A binder to this site on an HTH arsR-type domain-containing protein from Micrococcales had to cover a largely polar surface. Its helices and loops presented amides, hydroxyls and charged groups among a few hydrophobic side chains, and burying such polar groups is costly unless new partners replace the water they lose.

The target sequence was: MVFGANPLRGAIIRLLALNPEGMTSGAIQRELNTTYQTVFRHLQEMESTGIVTSDAGEKRQGQRVIYVLDSSALRAALHGYEAYLLGG

The starting binder was an antibody Fv: VH: QVQLQQSGPEVVKPGASVKMSCKASGYTFTSYFIHWVRQKPGQGLDWIGYIYPRNGYTDYDEKFKGKATLTSDTSTSTAYMELSSLRSEDTAVYYCAREISPDPDSIFIAYWGQGTLVTVSS VL: DIVMTQSPDSLAVSLGERVTMNCKSSQSLYVAILQKNYLAWYQQKPGQSPKLLIYWASTRASGVPDRFSGSGSGTDFTLTISSVQAEDVAVYYCQQLFNLFTFGGGTKLEIK

In silico complex, binder last:
């Protein structure tokens, strides 16, 4: 990958983009055939930067958390990264 | 220098519970999962479960659900494991351990505590 | 549930000999998107805590001597010690990290 991008992070983003209603971490894990923990970590990092949102703050024990891509936030982050790479 | 300092040995009777501690130092406690692993005398390693101190998330091997309870205290950088309804076959050394790095893909266990011996005897 | 099977259970070799030991998983540990296997090897010397030797099936952990190497992919993995030293007396465990975490039963290495 030319940018050194994380392939699993990219795959998670793509899955969420293809499923705009959102996905659980378990569904993402199964679709990508990877570990639950790695998916969970990527989602937490993306949520902390705002490109993914979730209903975790509205949920209690035993409830499944739904993660949704914020495509406007993603586009803003990508634009900022492009500017950085080009000396801006 | 990453260190995980575990609480001292415990001798308990069948049916009792025990709560042991794992004090972390030398790194940002909330950034790494803490695993717990059992080793019965003369036997191999059994993964028990893990906790993510940042938000308290836990997961367990099926055979330890209802047996082990993992908690943490971020103010003291300490992880805890409570074992309930102890029986003689629960006699073992119990390890806490930290993952190698905060990289979300690299979930490998690298830094181990010294272990806590729990002896269950009548 | 992923079953991890190690062989042999034990072996005794002379100093300087090349040693191989095997680990087999009941399911593939390969994650195609990462092109990596979620397989680790640990060394546990008598009376000590386990020590990570190899992760990603073939990457040596920091401070691990070059005589240790890991290989394999999917379901079949091998730990090799190219020239056994006296301090290598230990039990060696493999571990899958693909679906939760499971250790193999171990291979005990002794010096004749």
């Amino acid at each position: 990958m030319v940018f050194g991008a994380n392939p699993l992070r990219g795959a998670i983003i793509r899955l969420l983009a293809l499923n705009p209603e959102g996905m659980t971490s378990g569904a993402i894990q199964r679709e990508l055939n990877t570990t639950y923990q790695t998916v969970f970590r990527h989602l937490q990092e993306m949520e902390s930067t705002g490109i993914v949102t979730s209903d975790a703050g509205e949920k209690r024990q035993g409830q499944r958390v739904i993660y949704v891509l914020d495509s406007s936030a993603l586009r803003a982050a990508l634009h900022g990264y492009e500017a950085y790479l080009l000396g801006g | 220098q990453v260190q995980l300092q575990q609480s001292g040995p415990e001798v308990v009777k069948p049916g009792a519970s025990v709560k042991m501690s794992c004090k972390a130092s030398g790194y940002t406690f909330t950034s790494y999962f803490i695993h717990w692993v059992r080793q019965k005398p003369g036997q191999g390693l059994d993964w028990i479960g893990y906790i993510y101190p940042r938000n308290g998330y836990t997961d367990y091997d099926e055979k330890f659900k209802g047996k082990a309870t993992l908690t943490s205290d971020t103010s003291t950088s300490t992880a805890y494991m409570e074992l309930s309804s102890l029986r003689s076959e629960d006699t073992a050394v119990y390890y806490c351990a930290r993952e190698i790095s905060p990289d979300p893909d690299s979930i490998f266990i690298a830094y181990w505590g010294q272990g806590t011996l729990v002896t269950v005897s009548s | 549930d992923i079953v991890m099977t190690q062989s042999p259970d034990s072996l005794a070799v002379s100093l300087g000999e090349r040693v191989t030991m095997n680990c087999k998983s009941s399911q593939s540990l390969y994650v195609a998107i990462l092109q990596k296997n979620y397989l680790a090897w640990y060394q546990q010397k008598p009376g000590q805590s386990p020590k990570l030797l190899i992760y990603w099936a073939s990457t040596r952990a920091s401070g691990v001597p070059d005589r240790f190497s890991g290989s394999g992919s999917g379901t079949d993995f091998t730990l090799t010690i190219s020239s056994v030293q006296a301090e290598d007396v230990a039990v060696y465990y493999c571990q899958q990290l693909f679906n939760l975490f499971t250790f193999g039963g171990g291979t005990k290495l002794e010096i004749k």

Residues were numbered sequentially along each chain, not by an antibody convention. All structures and changes in binding were computed rather than measured.

In the starting model, the heavy chain met the target helix carrying Q37, F40, R41 and H42, with a salt bridge from heavy E99 to target R41. The light chain lay against target P7, L8, T34, T35 and T38. Each candidate was made from, and compared with, the best design so far.

The first replacement, heavy Y50A, probably made no real difference to predicted affinity. The tyrosine, in CDR-H2, had rested against target Q37, whereas alanine made no lasting contact. The ring apparently contributed little in this setting, and the starting design was retained.

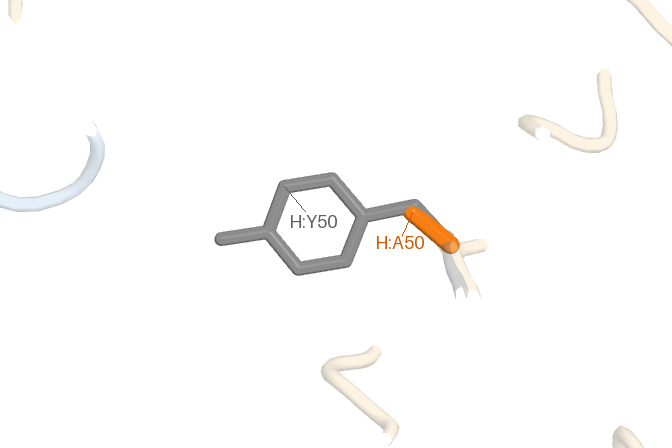
Heavy Y50A is shown with the old binder laid onto the new pose, the old side chain gray and the new one orange; target residues, blue in other close-ups, are too distant to be drawn. In every panel, a dashed line is a polar contact in that particular model; the text goes by what most predictions agree on, which may be fewer bonds.

The light Y38D candidate was expected to bind far more weakly. In CDR-L1, the tyrosine had covered target T35 and T38; with aspartate, the binder could not be placed reliably. Exchanging a broad ring for a short carboxylate plausibly removed packing and put a charge where it was poorly accommodated. Tyrosine was kept.

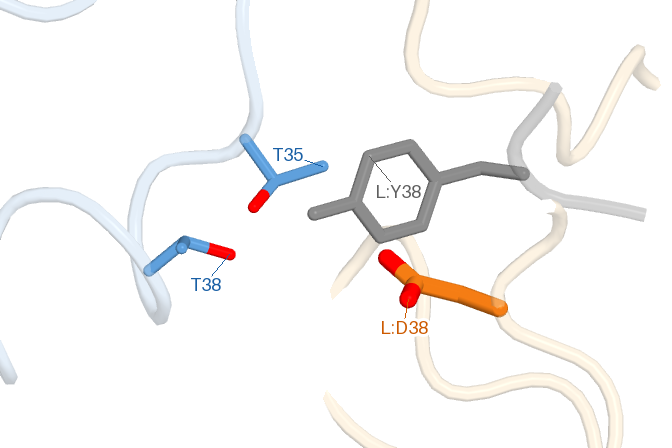
Light Y38D is shown with target T35 and T38.

Light F98W looked like an improvement in predicted binding. Phenylalanine at this CDR-L3 position had only grazed target N33, T34 and T35, while tryptophan settled against the two threonines. The larger indole probably reached a loop surface that the phenyl ring could not cover well. This candidate became the best design so far.

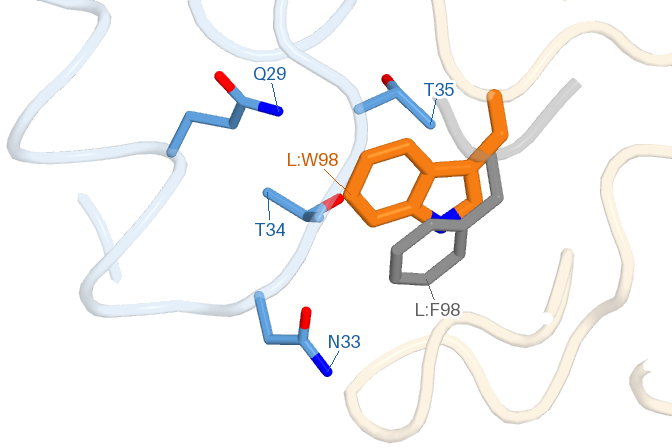
Light F98W is shown with target Q29, N33, T34 and T35.

Heavy N55Y left the modelled binder no more or less attracted to the target. In CDR-H2, a glancing contact with target Q44 gave way to an equally marginal one with target S48. Nearby, heavy Y57 gained packing and a hydrogen bond with target Q44, but these brought no evident benefit, and the replacement was not kept.

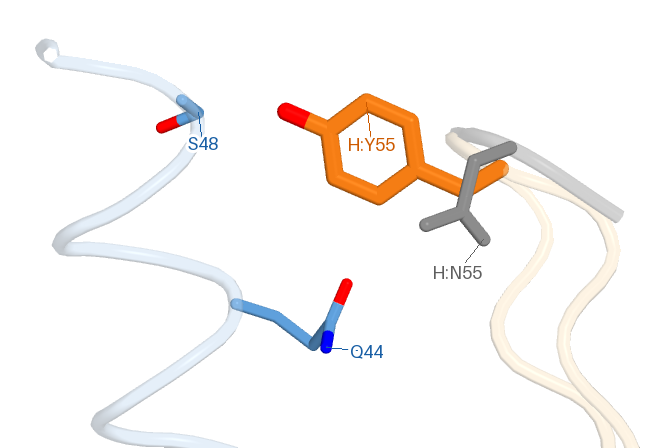
Heavy N55Y is shown with target Q44 and S48.

Light L97G emerged from computation as a severe downgrade. The backbone of this CDR-L3 leucine had hydrogen-bonded to target Q37, whereas glycine only brushed target T35 and Q37. Because glycine retains the backbone groups, the damage may have come from loosening a loop that the side chain had supported. Leucine stayed.

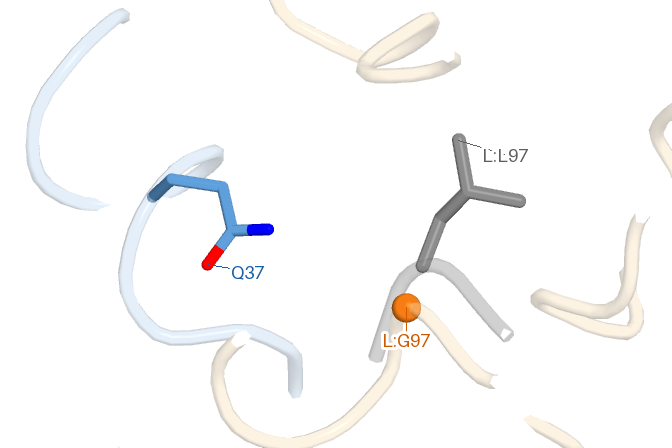
Light L97G is shown with target Q37.

In the heavy D105Q candidate, the binder's predicted hold was weaker. The CDR-H3 aspartate had formed hydrogen bonds with target N6 and H42. Glutamine instead bonded to the backbone of target L8 and lay against L8 and H42. Light I33 also lost its contact with target P7, and light L100 its backbone hydrogen bond to target Q37. The extra methylene probably overshot the original partners, and the replacement was dropped.

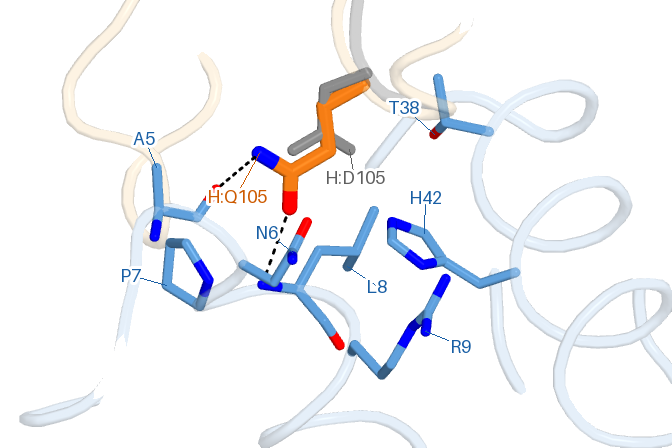
Heavy D105Q is shown with target A5, N6, P7, L8, R9, T38 and H42.

For light Y38R, the prediction was a large loss of affinity. Where tyrosine had lain against target T35 and T38, arginine yielded no dependable arrangement of the complex. Since both charges had now fared badly, the threonines seemed to suit a neutral, flat partner, and tyrosine again remained.

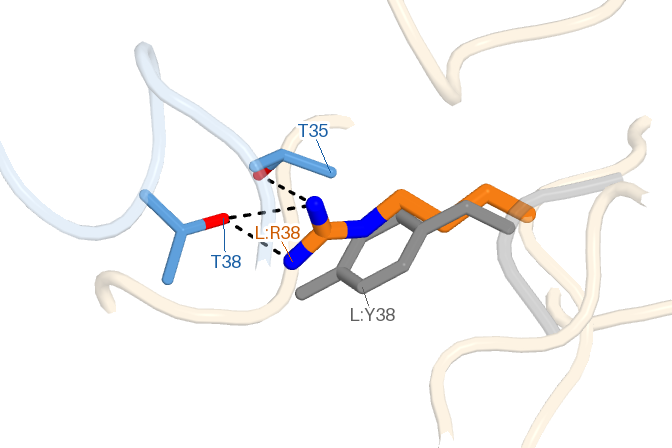
Light Y38R is shown with target T35 and T38.

Heavy P104Q was expected to bind more weakly than the best design so far. The CDR-H3 proline had fitted against target R41, H42 and E45. Glutamine kept the first two contacts and added a hydrogen bond to target R9, while heavy R54 gained a salt bridge with target E45. These polar additions apparently did not repay the loss of proline's compact shape or backbone restraint, so proline was retained.

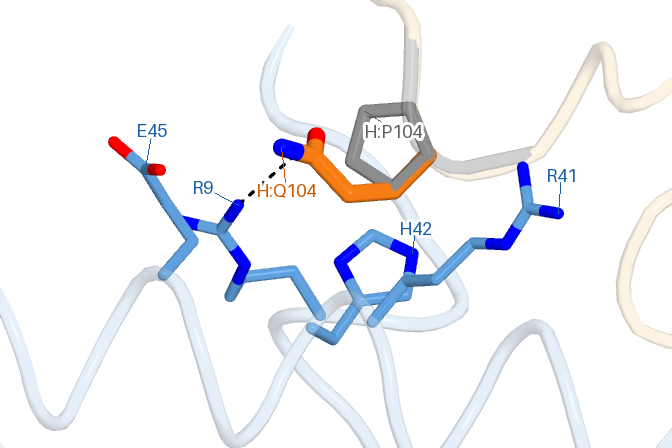
Heavy P104Q is shown with target R9, R41, H42 and E45.

Light I33F appeared to be a long step backward in modelled binding. Isoleucine in CDR-L1 had nestled against target P7 and L8, but phenylalanine contacted target A11 and L32 instead, and heavy P104 lost touch with target E45. Both side chains are hydrophobic, which suggested a mismatch of size or shape. The candidate was set aside.

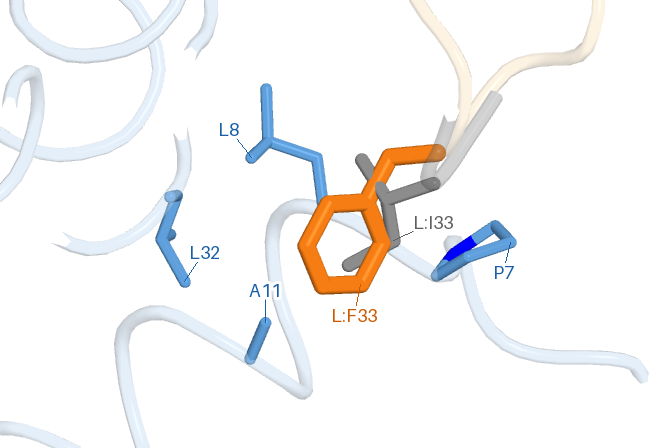
Light I33F is shown with target P7, L8, A11 and L32.

Heavy F33Y made the binder cling more tightly in the prediction. Both rings at this CDR-H1 position lay against target R41, so the immediate contacts did not explain the gain, although a hydroxyl might suit such polar surroundings. The replacement was carried forward alongside light F98W.

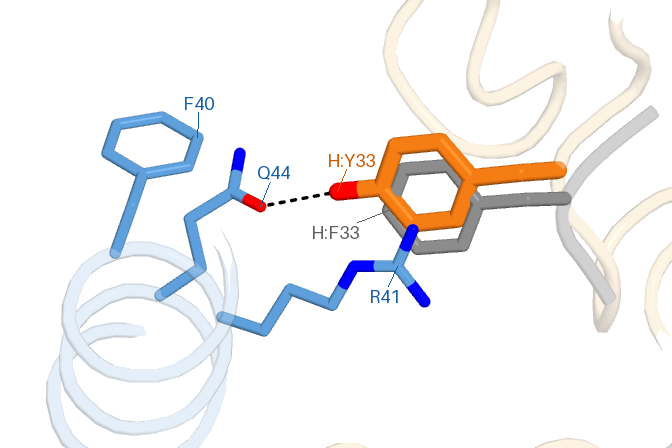
Heavy F33Y is shown with target F40, R41 and Q44.

Light L97F came out about even in computed binding. Like glycine, phenylalanine lost the backbone hydrogen bond to target Q37 and only skimmed target T35 and Q37; heavy I107 also lost contact with that glutamine. The contrast with glycine suggested that a substantial side chain mattered more here than the hydrogen bond. Leucine was nevertheless left in place.

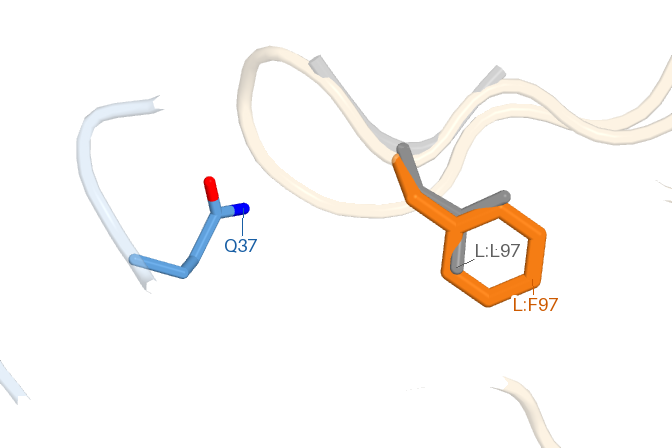
Light L97F is shown with target Q37.

With heavy Y57V, the predicted grip on the target was essentially unchanged. Tyrosine and valine at this CDR-H2 position both leaned on target F40, implying that a small hydrophobic group could serve about as well as an aromatic ring. The replacement was not adopted.

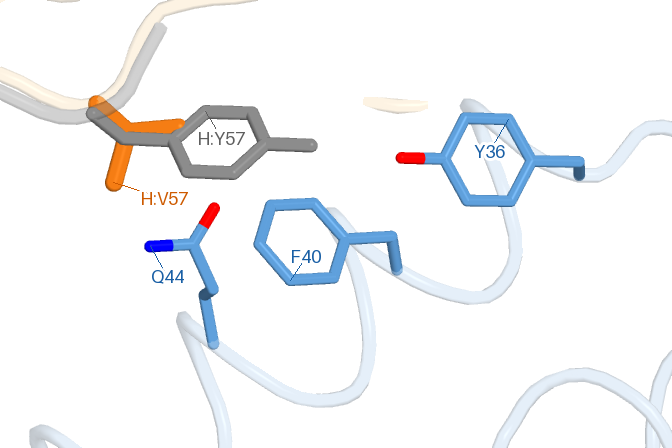
Heavy Y57V is shown with target Y36, F40 and Q44.

Heavy I34M probably had no real effect on modelled affinity. Neither side chain at this CDR-H1 position made persistent contact with the target, consistent with a conservative exchange outside the binding surface. The best design so far stood.

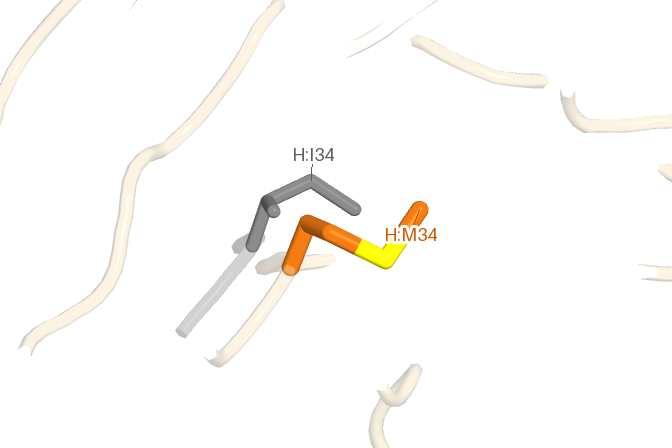
Heavy I34M is shown with no target residue close enough to be drawn.

The heavy D105N candidate was expected to bind about as tightly as the best design so far. Asparagine, nearly the same size as aspartate, preserved the hydrogen bonds to target N6 and H42. Set beside the glutamine result, this suggested that reach mattered more than negative charge. Aspartate was kept.

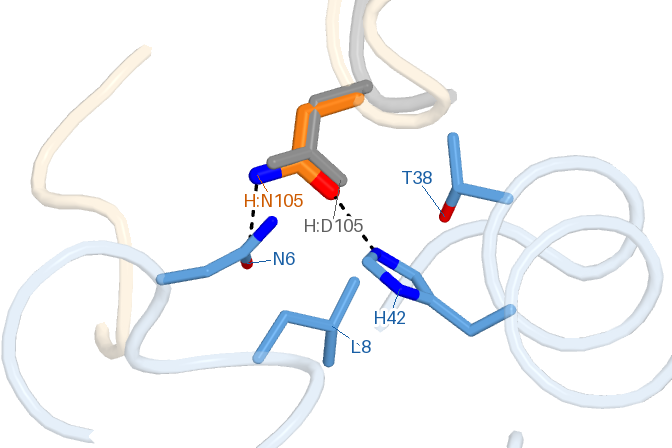
Heavy D105N is shown with target N6, L8, T38 and H42.

Heavy I107Y looked like a step forward in predicted binding. The CDR-H3 isoleucine had contacted target Q37, T38 and R41; tyrosine stayed against Q37 and R41 and hydrogen-bonded to target T35. Heavy Y50 gained packing and a hydrogen bond with target Q37, and light L34 met target L8, while light L97 and L100 lost their backbone hydrogen bonds to target Q37. A ring tipped with a hydroxyl plausibly suited this polar patch, though the surrounding rearrangement may also have contributed. The replacement was kept.

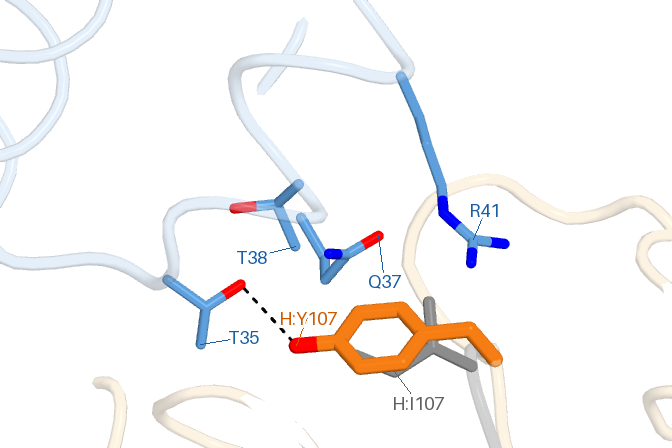
Heavy I107Y is shown with target T35, Q37, T38 and R41.

The best design overall combined light F98W, heavy F33Y and heavy I107Y. It was predicted to bind far better than the start, with a confidently modelled interface.

Its sequence was: VH: QVQLQQSGPEVVKPGASVKMSCKASGYTFTSYYIHWVRQKPGQGLDWIGYIYPRNGYTDYDEKFKGKATLTSDTSTSTAYMELSSLRSEDTAVYYCAREISPDPDSYFIAYWGQGTLVTVSS VL: DIVMTQSPDSLAVSLGERVTMNCKSSQSLYVAILQKNYLAWYQQKPGQSPKLLIYWASTRASGVPDRFSGSGSGTDFTLTISSVQAEDVAVYYCQQLWNLFTFGGGTKLEIK

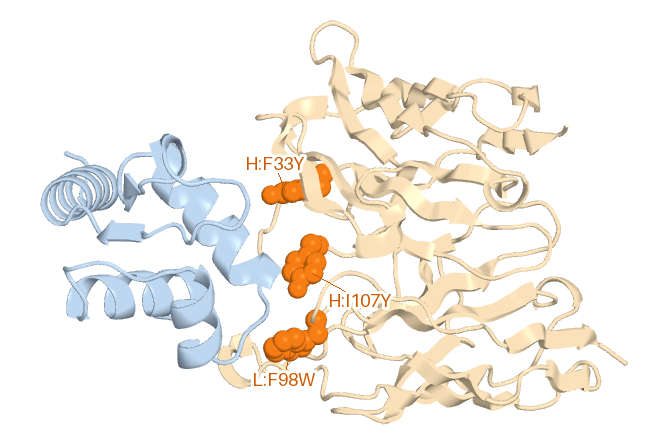
The final complex is shown with the target pale blue, the binder pale orange and the side chains that differ from the start as orange spheres.

Taken together, the predictions favored aromatic side chains bearing a polar group along the target stretch from T34 to Q44. Light W98 covered target T34 and T35, and light Y38 also lay against T35. Heavy Y107 and Y33 both rested on target R41 and, in the final model, hydrogen-bonded to target T35 and Q44 respectively. The salt bridge from heavy E99 to target R41 persisted, although it was never tested by replacement.

Elsewhere, the predictions favored a close fit: proline at heavy 104, a short hydrogen-bonding aspartate or asparagine at heavy 105, isoleucine over phenylalanine at light 33, and a bulky hydrophobic residue at light 97. Heavy 34, 50, 55 and 57 tolerated the replacements tried, though heavy Y50 was tested before it gained its hydrogen bond. The changes to avoid, by these predictions, were a charge at light 38, glycine at light 97, a phenyl ring at light 33, and glutamine at heavy 104 or 105, even where it offered a new hydrogen bond.